Engineer: The target is a tetratricopeptide repeat protein from the spotted fever group: MFNKQPESVANDFEKELAECDKTIKQNPSDADSYIGYGFRLRILGLRFPEKYELALEAYNKAIEFNPNDAKAYFYKGLALDALQEYEEAI

The starting nanobody, numbered sequentially along its chain, is: QVQLAESGGGLVQPGGSLRLSCSASGGFGLFSTTGWYRQAPGKQRELVASITGEIIPTTNYADSVKGRFTISRDNVEKRVYLEMNNLKPEDTAVYYCNAERLSDDYWGQGTQVTVSS

The predicted pose of the binder on its target:
Amino acid sequence: MFNKQPESVANDFEKELAECDKTIKQNPSDADSYIGYGFRLRILGLRFPEKYELALEAYNKAIEFNPNDAKAYFYKGLALDALQEYEEAI
Amino acid sequence: QVQLAESGGGLVQPGGSLRLSCSASGGFGLFSTTGWYRQAPGKQRELVASITGEIIPTTNYADSVKGRFTISRDNVEKRVYLEMNNLKPEDTAVYYCNAERLSDDYWGQGTQVTVSS
Repeated sequence: MFNKQPESVANDFEKELAECDKTIKQNPSDADSYIGYGFRLRILGLRFPEKYELALEAYNKAIEFNPNDAKAYFYKGLALDALQEYEEAI
Repeated sequence: QVQLAESGGGLVQPGGSLRLSCSASGGFGLFSTTGWYRQAPGKQRELVASITGEIIPTTNYADSVKGRFTISRDNVEKRVYLEMNNLKPEDTAVYYCNAERLSDDYWGQGTQVTVSS
């Protein structure tokens, strides 16, 4: 978020995160729900890079509940790459 | 390991003020919701105030504290505060800092607030 115009965009992201929170509270061991949450957090990391760390935590929870899920490892790799690129740029 | 620590409790006269503070290792930027709960003797723990939202923060207050208590978050000091004004004997309780992340709840040890003449 870097100007006033994106107020509705910020509201959309907050709503998406709230839906992710609700989904994992309804079934806290569903690996796919954590993958979805991690995906949203990685996108948010483009504007708020500290969210890459939370995305990694979400993917790690997905792996905890389904260690054979190739999707979780793939998205975790993307988030790690994004976090490393951010840390090298600053 | 997430660790939450409260401070600022104590004994105060009716009408007085206290400021509670909560710290988290690494700060509060990784939590979707942070807030304060309280538990009086013989009662269930109840929400006092919360901040929800990463980008556009939204605060929520129990009806019994609206207009008297203010929750705030300071990202520089890595703290969440509860400013308590015009305190009443019914505010006497152990106050707990709370933070939520990825369906997990984290709680501090609690700090006693006693409002008595």

Analyst: Every structure and outcome here is a computed prediction, and none is a measurement.

Engineer: The first variant swaps serine 103 to proline in the binder's CDR3, where the serine rests against target Ile24. Is it tighter or looser?

Analyst: Looser, by prediction, with no reliable placement on the target. Proline may constrain the loop awkwardly. The starting design remains the parent.

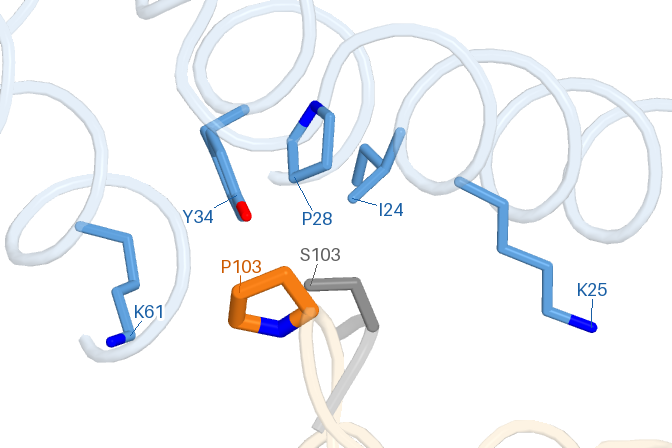
Serine 103 to proline near target Ile24 and Tyr34, with the old side chain gray, the new one orange and target residues blue. The close-ups each come from a single predicted structure, whose polar contacts are dashed; the description keeps to bonds found in a majority of the models.

Engineer: Take isoleucine 56 to proline in CDR2, with leucine 102 to isoleucine in CDR3. Ile56 touches target Ala10 and Asn11, while Leu102 lies against Tyr37, Leu54, Glu57, Ala58 and Lys61. An upgrade?

Analyst: No, a predicted downgrade, and the docking is uncertain. Proline removes a backbone NH and isoleucine branches closer to the backbone, so either could spoil the fit.

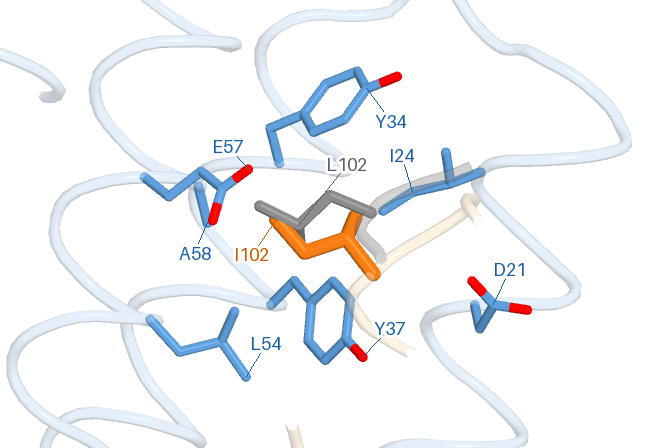
Leucine 102 to isoleucine among target Tyr37, Leu54, Glu57 and Ala58.

Engineer: What about glycine 53 to leucine in CDR2? The glycine only grazes target Glu14. Improvement or regression?

Analyst: A predicted regression, without a dependable binding position. The loop may need glycine's flexibility or lack room for a side chain.

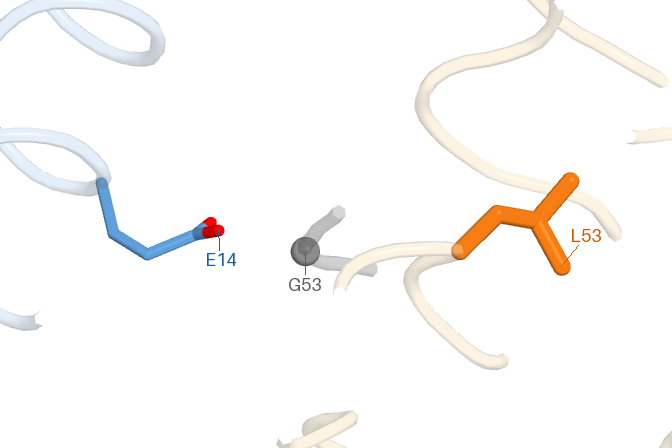
Glycine 53 to leucine beside target Glu14, superimposed on the parent's pose.

Engineer: Next is glutamate 54 to tyrosine in CDR2. The glutamate packs and forms a salt bridge with target Lys51, and its backbone hydrogen-bonds to Glu14. Is stronger binding predicted?

Analyst: Yes, much stronger, and this becomes the parent. Tyrosine keeps the backbone bond, settles against target Leu17, Tyr37, Leu41, Leu44, Lys51 and Leu54, and hydrogen-bonds to Tyr37. Covering that largely hydrophobic patch seems worth more than the salt bridge.

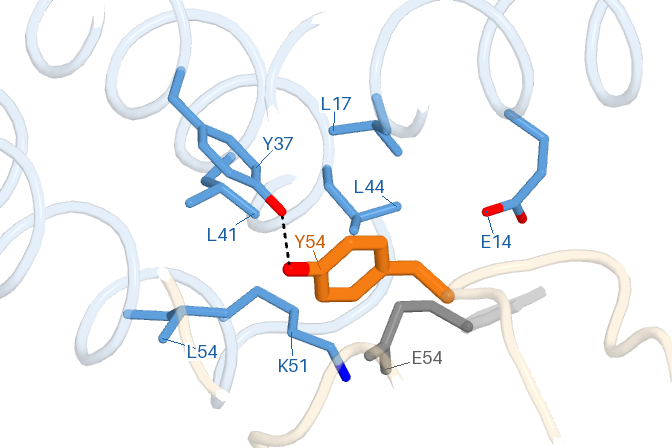
Glutamate 54 to tyrosine among target Leu17, Tyr37, Leu41, Leu44, Lys51 and Leu54.

Engineer: Now tyrosine 54 to leucine, with serine 103 to alanine. The tyrosine covers that patch, and in this parent Ser103 touches and hydrogen-bonds to target Tyr34. How would you categorise the pair?

Analyst: Affinity-enhancing in the prediction, so both swaps carry forward. Leucine retains the backbone bond and target Leu17, Lys51 and Leu54, but gives up Tyr37, Leu41 and Leu44. Alanine meets target Ile24 and Lys25, and binder Ile55 gains packing against Glu14 and Leu17. The loops may seat better, though neither swap can be credited alone.

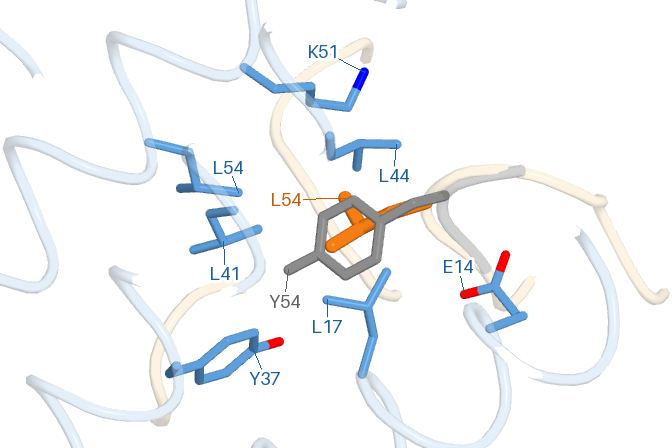
Tyrosine 54 to leucine near target Leu17, Tyr37, Lys51 and Leu54.

Engineer: Consider arginine 101 to tyrosine in CDR3. The arginine leans on target Leu54 and forms a salt bridge with Glu57. Tighter or looser?

Analyst: Predicted to be far looser, with no convincing arrangement of the complex. Tyrosine cannot replace the positive charge, which probably helps anchor the loop.

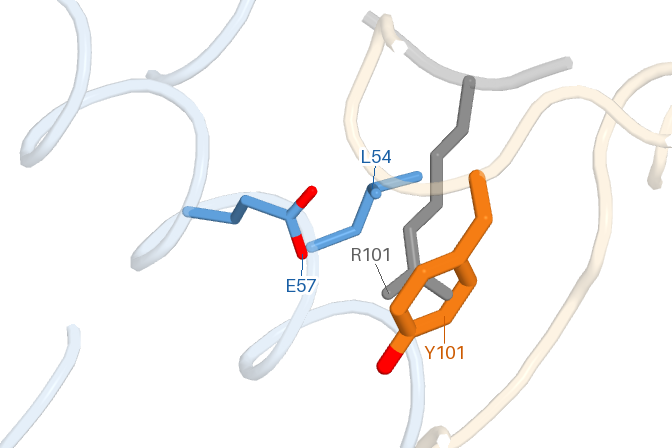
Arginine 101 to tyrosine by target Leu54 and Glu57, superimposed on the parent's pose.

Engineer: Is isoleucine 55 to proline, with glutamate 100 to asparagine, an upgrade? Ile55 in CDR2 contacts target Phe13, Glu14, Leu17 and Leu44, with a backbone hydrogen bond to Glu14. Glu100 in CDR3 pairs with target Lys25 but sits near the like-charged Asp21.

Analyst: No, a large predicted downgrade, with no trustworthy pose. Proline cannot donate a backbone hydrogen bond and asparagine cannot form a salt bridge. Either loss could matter.

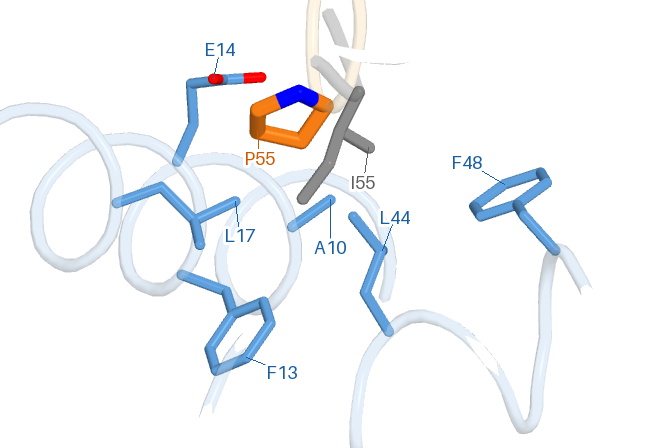
Isoleucine 55 to proline near target Phe13, Glu14, Leu17 and Leu44, superimposed on the parent's pose.

Engineer: Then aspartate 104 to asparagine in CDR3. The aspartate forms a salt bridge with target Lys61, close to the negative Glu57. Improvement or regression?

Analyst: Neither; it is predicted to perform on par, and the parent stays. Asparagine makes no lasting target contact. Losing the attraction and the repulsion together may roughly cancel out.

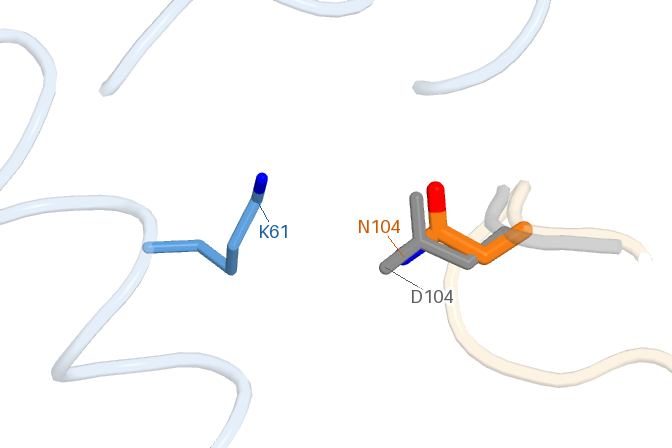
Aspartate 104 to asparagine near target Lys61.

Engineer: Does glutamate 100 to leucine bind more strongly? Again, the glutamate packs and pairs with target Lys25, near Asp21.

Analyst: No, it is expected to bind more weakly. Leucine touches Asp21 and Lys25 but loses the salt bridge. Binder Ser32 gains a hydrogen bond to Asp21, and Ile55 reaches target Ala10 and Phe48. However, the binder's Leu54 loses target Leu17, Lys51 and Leu54, so the cost may include a shift across the interface.

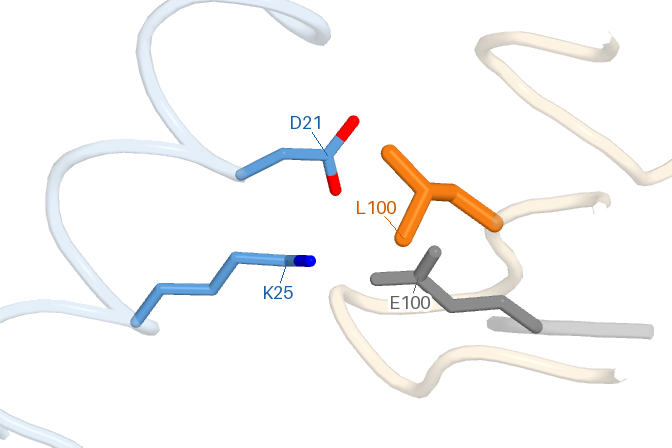
Glutamate 100 to leucine beside target Asp21 and Lys25.

Engineer: Categorise leucine 102 to arginine, with aspartate 104 to asparagine. Leu102 nestles among target Ile24, Tyr37, Leu54, Glu57, Ala58 and Lys61, and Asp104 pairs with Lys61.

Analyst: Strongly affinity-reducing, as modelled, and the placement is unreliable. The asparagine swap alone is about neutral, which points to arginine. A long, charged side chain probably fits poorly in that mostly nonpolar groove.

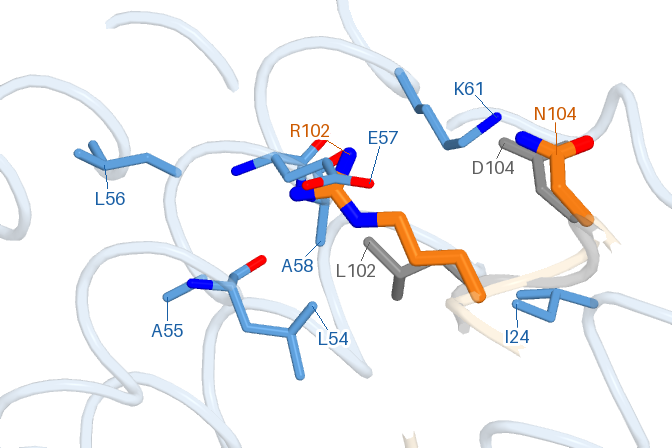
Leucine 102 to arginine and aspartate 104 to asparagine near target Ile24, Leu54, Glu57 and Lys61, superimposed on the parent's pose.

Engineer: How about isoleucine 55 to glutamate, where isoleucine lies against target Phe13, Glu14, Leu17 and Leu44? Tighter or looser?

Analyst: Much looser, by prediction. Glutamate keeps the backbone bond, touches target Phe48 and forms a salt bridge with Lys51, but approaches the negative Glu50 and abandons isoleucine's packing. Binder Leu54 also loses target Leu17, and Leu102 loses Ile24. The new ion pair apparently cannot repay the lost hydrophobic contact.

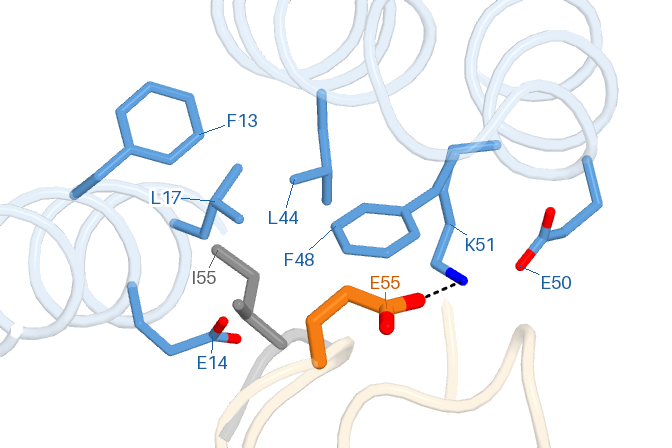
Isoleucine 55 to glutamate near target Phe13, Phe48, Glu50 and Lys51.

Engineer: Is isoleucine 55 to threonine, at that same patch, an upgrade?

Analyst: No, a predicted downgrade. Threonine retains the backbone bond and target Leu44, and adds a hydrogen bond to Glu14, but no longer packs against Phe13 or Leu17. It shares isoleucine's branching, yet probably offers too little nonpolar surface.

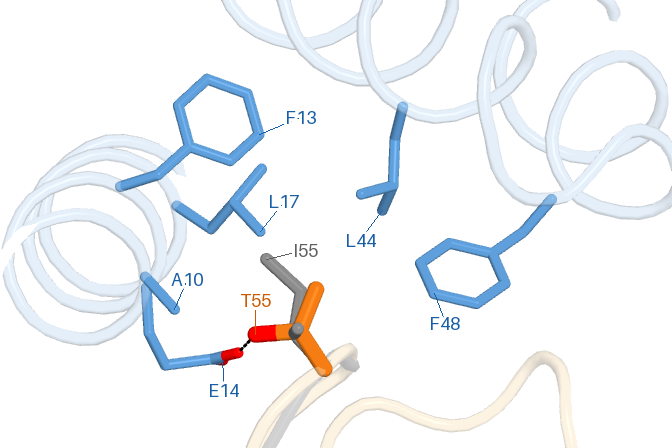
Isoleucine 55 to threonine near target Phe13, Glu14, Leu17 and Leu44.

Engineer: Combine isoleucine 55 to threonine with leucine 102 to asparagine. The old residues occupy the target's Phe13 patch and Tyr37 groove, respectively. Improvement or regression?

Analyst: A large predicted regression, with no well-defined docking. Threonine alone costs less, so asparagine likely adds to the damage by putting a polar amide where leucine packs.

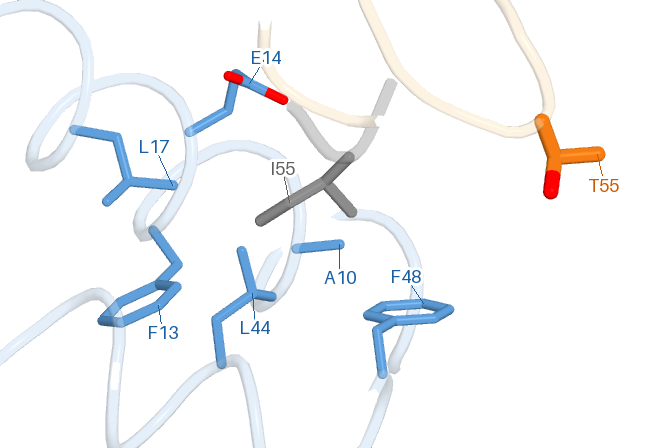
Isoleucine 55 to threonine near target Phe13, Leu17 and Leu44, superimposed on the parent's pose.

Engineer: With isoleucine 55 to serine, again replacing the contact with target Phe13, Glu14, Leu17 and Leu44, is stronger binding predicted?

Analyst: No, far weaker. Only the backbone bond to Glu14 survives there, and binder Leu54 loses target Leu17. The decline from isoleucine through threonine to serine suggests that this position needs hydrophobic bulk.

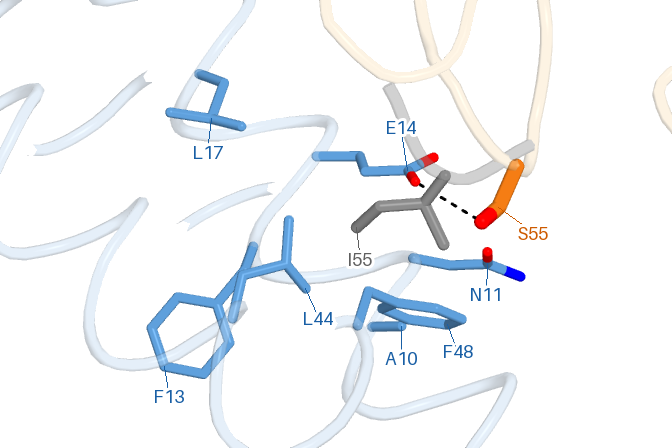
Isoleucine 55 to serine near target Phe13, Glu14, Leu17 and Leu44.

Engineer: Categorise alanine 103 to lysine. The alanine sits against target Ile24 and Lys25.

Analyst: Sharply affinity-reducing in the prediction, with no credible pose. Lysine may crowd the site and bring its positive charge too close to Lys25.

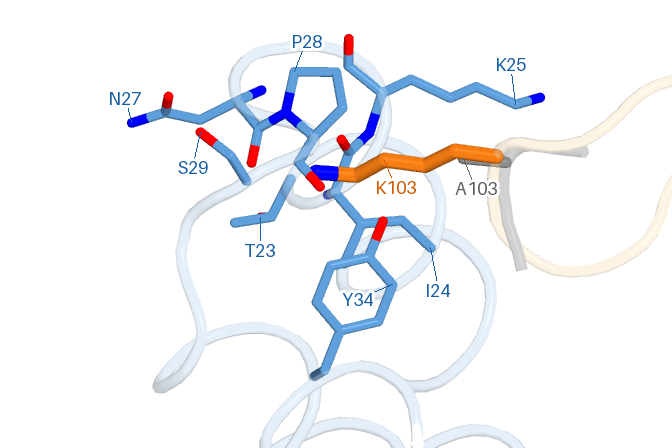
Alanine 103 to lysine near target Ile24, Lys25 and Tyr34, superimposed on the parent's pose.

Engineer: Take serine 32 to tyrosine in CDR1, with aspartate 104 to serine. Ser32 just brushes target Asp21 and Tyr37, while Asp104 pairs with Lys61 near Glu57. Tighter or looser?

Analyst: Predicted tighter, and both swaps are kept. Tyrosine rests on target Ala18 and Asp21, and serine hydrogen-bonds to Lys61 without a negative charge beside Glu57. Added packing and reduced repulsion could both contribute, but their shares are unknown.

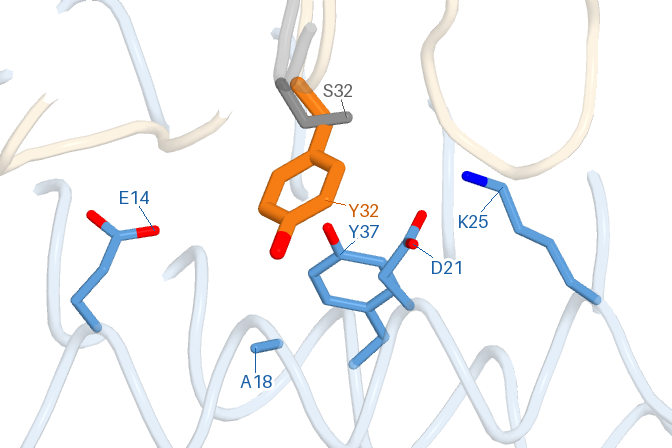
Serine 32 to tyrosine near target Ala18 and Asp21.

Engineer: Which design is best overall?

Analyst: That one, carrying Tyr32, Leu54, Ala103 and Ser104. Its interface is confidently modelled, and it is predicted to bind far better than the start: QVQLAESGGGLVQPGGSLRLSCSASGGFGLFYTTGWYRQAPGKQRELVASITGLIIPTTNYADSVKGRFTISRDNVEKRVYLEMNNLKPEDTAVYYCNAERLASDYWGQGTQVTVSS

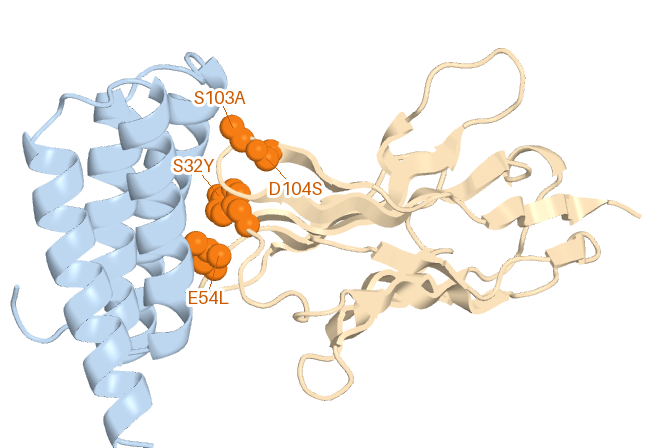
The final complex, with the target pale blue, the binder pale orange and side chains that differ from the start as orange spheres.

Engineer: What does this target want from a binder?

Analyst: The predictions favor hydrophobic anchors in CDR2 and CDR3. Binder position 54 prefers leucine or tyrosine over glutamate, against target Leu17, Lys51 and Leu54. Ile55 covers target Phe13, Leu17 and Leu44, and the backbone at binder positions 54 to 56 hydrogen-bonds to Glu14. Leu102 fills the groove by target Tyr37 and Ala58.

Around these, they favor binder Glu100 paired with target Lys25, and Arg101 with Glu57. Glycine suits position 53 and a small residue suits 103, while 104 needs no charge. Tyrosine at 32 extends the interface, though its benefit appears only alongside Ser104.

They disfavor polar or charged replacements at 55 and 102, leucine at 53 and lysine at 103. Every proline-containing variant also fares worse, although only the proline at 103 appears on its own.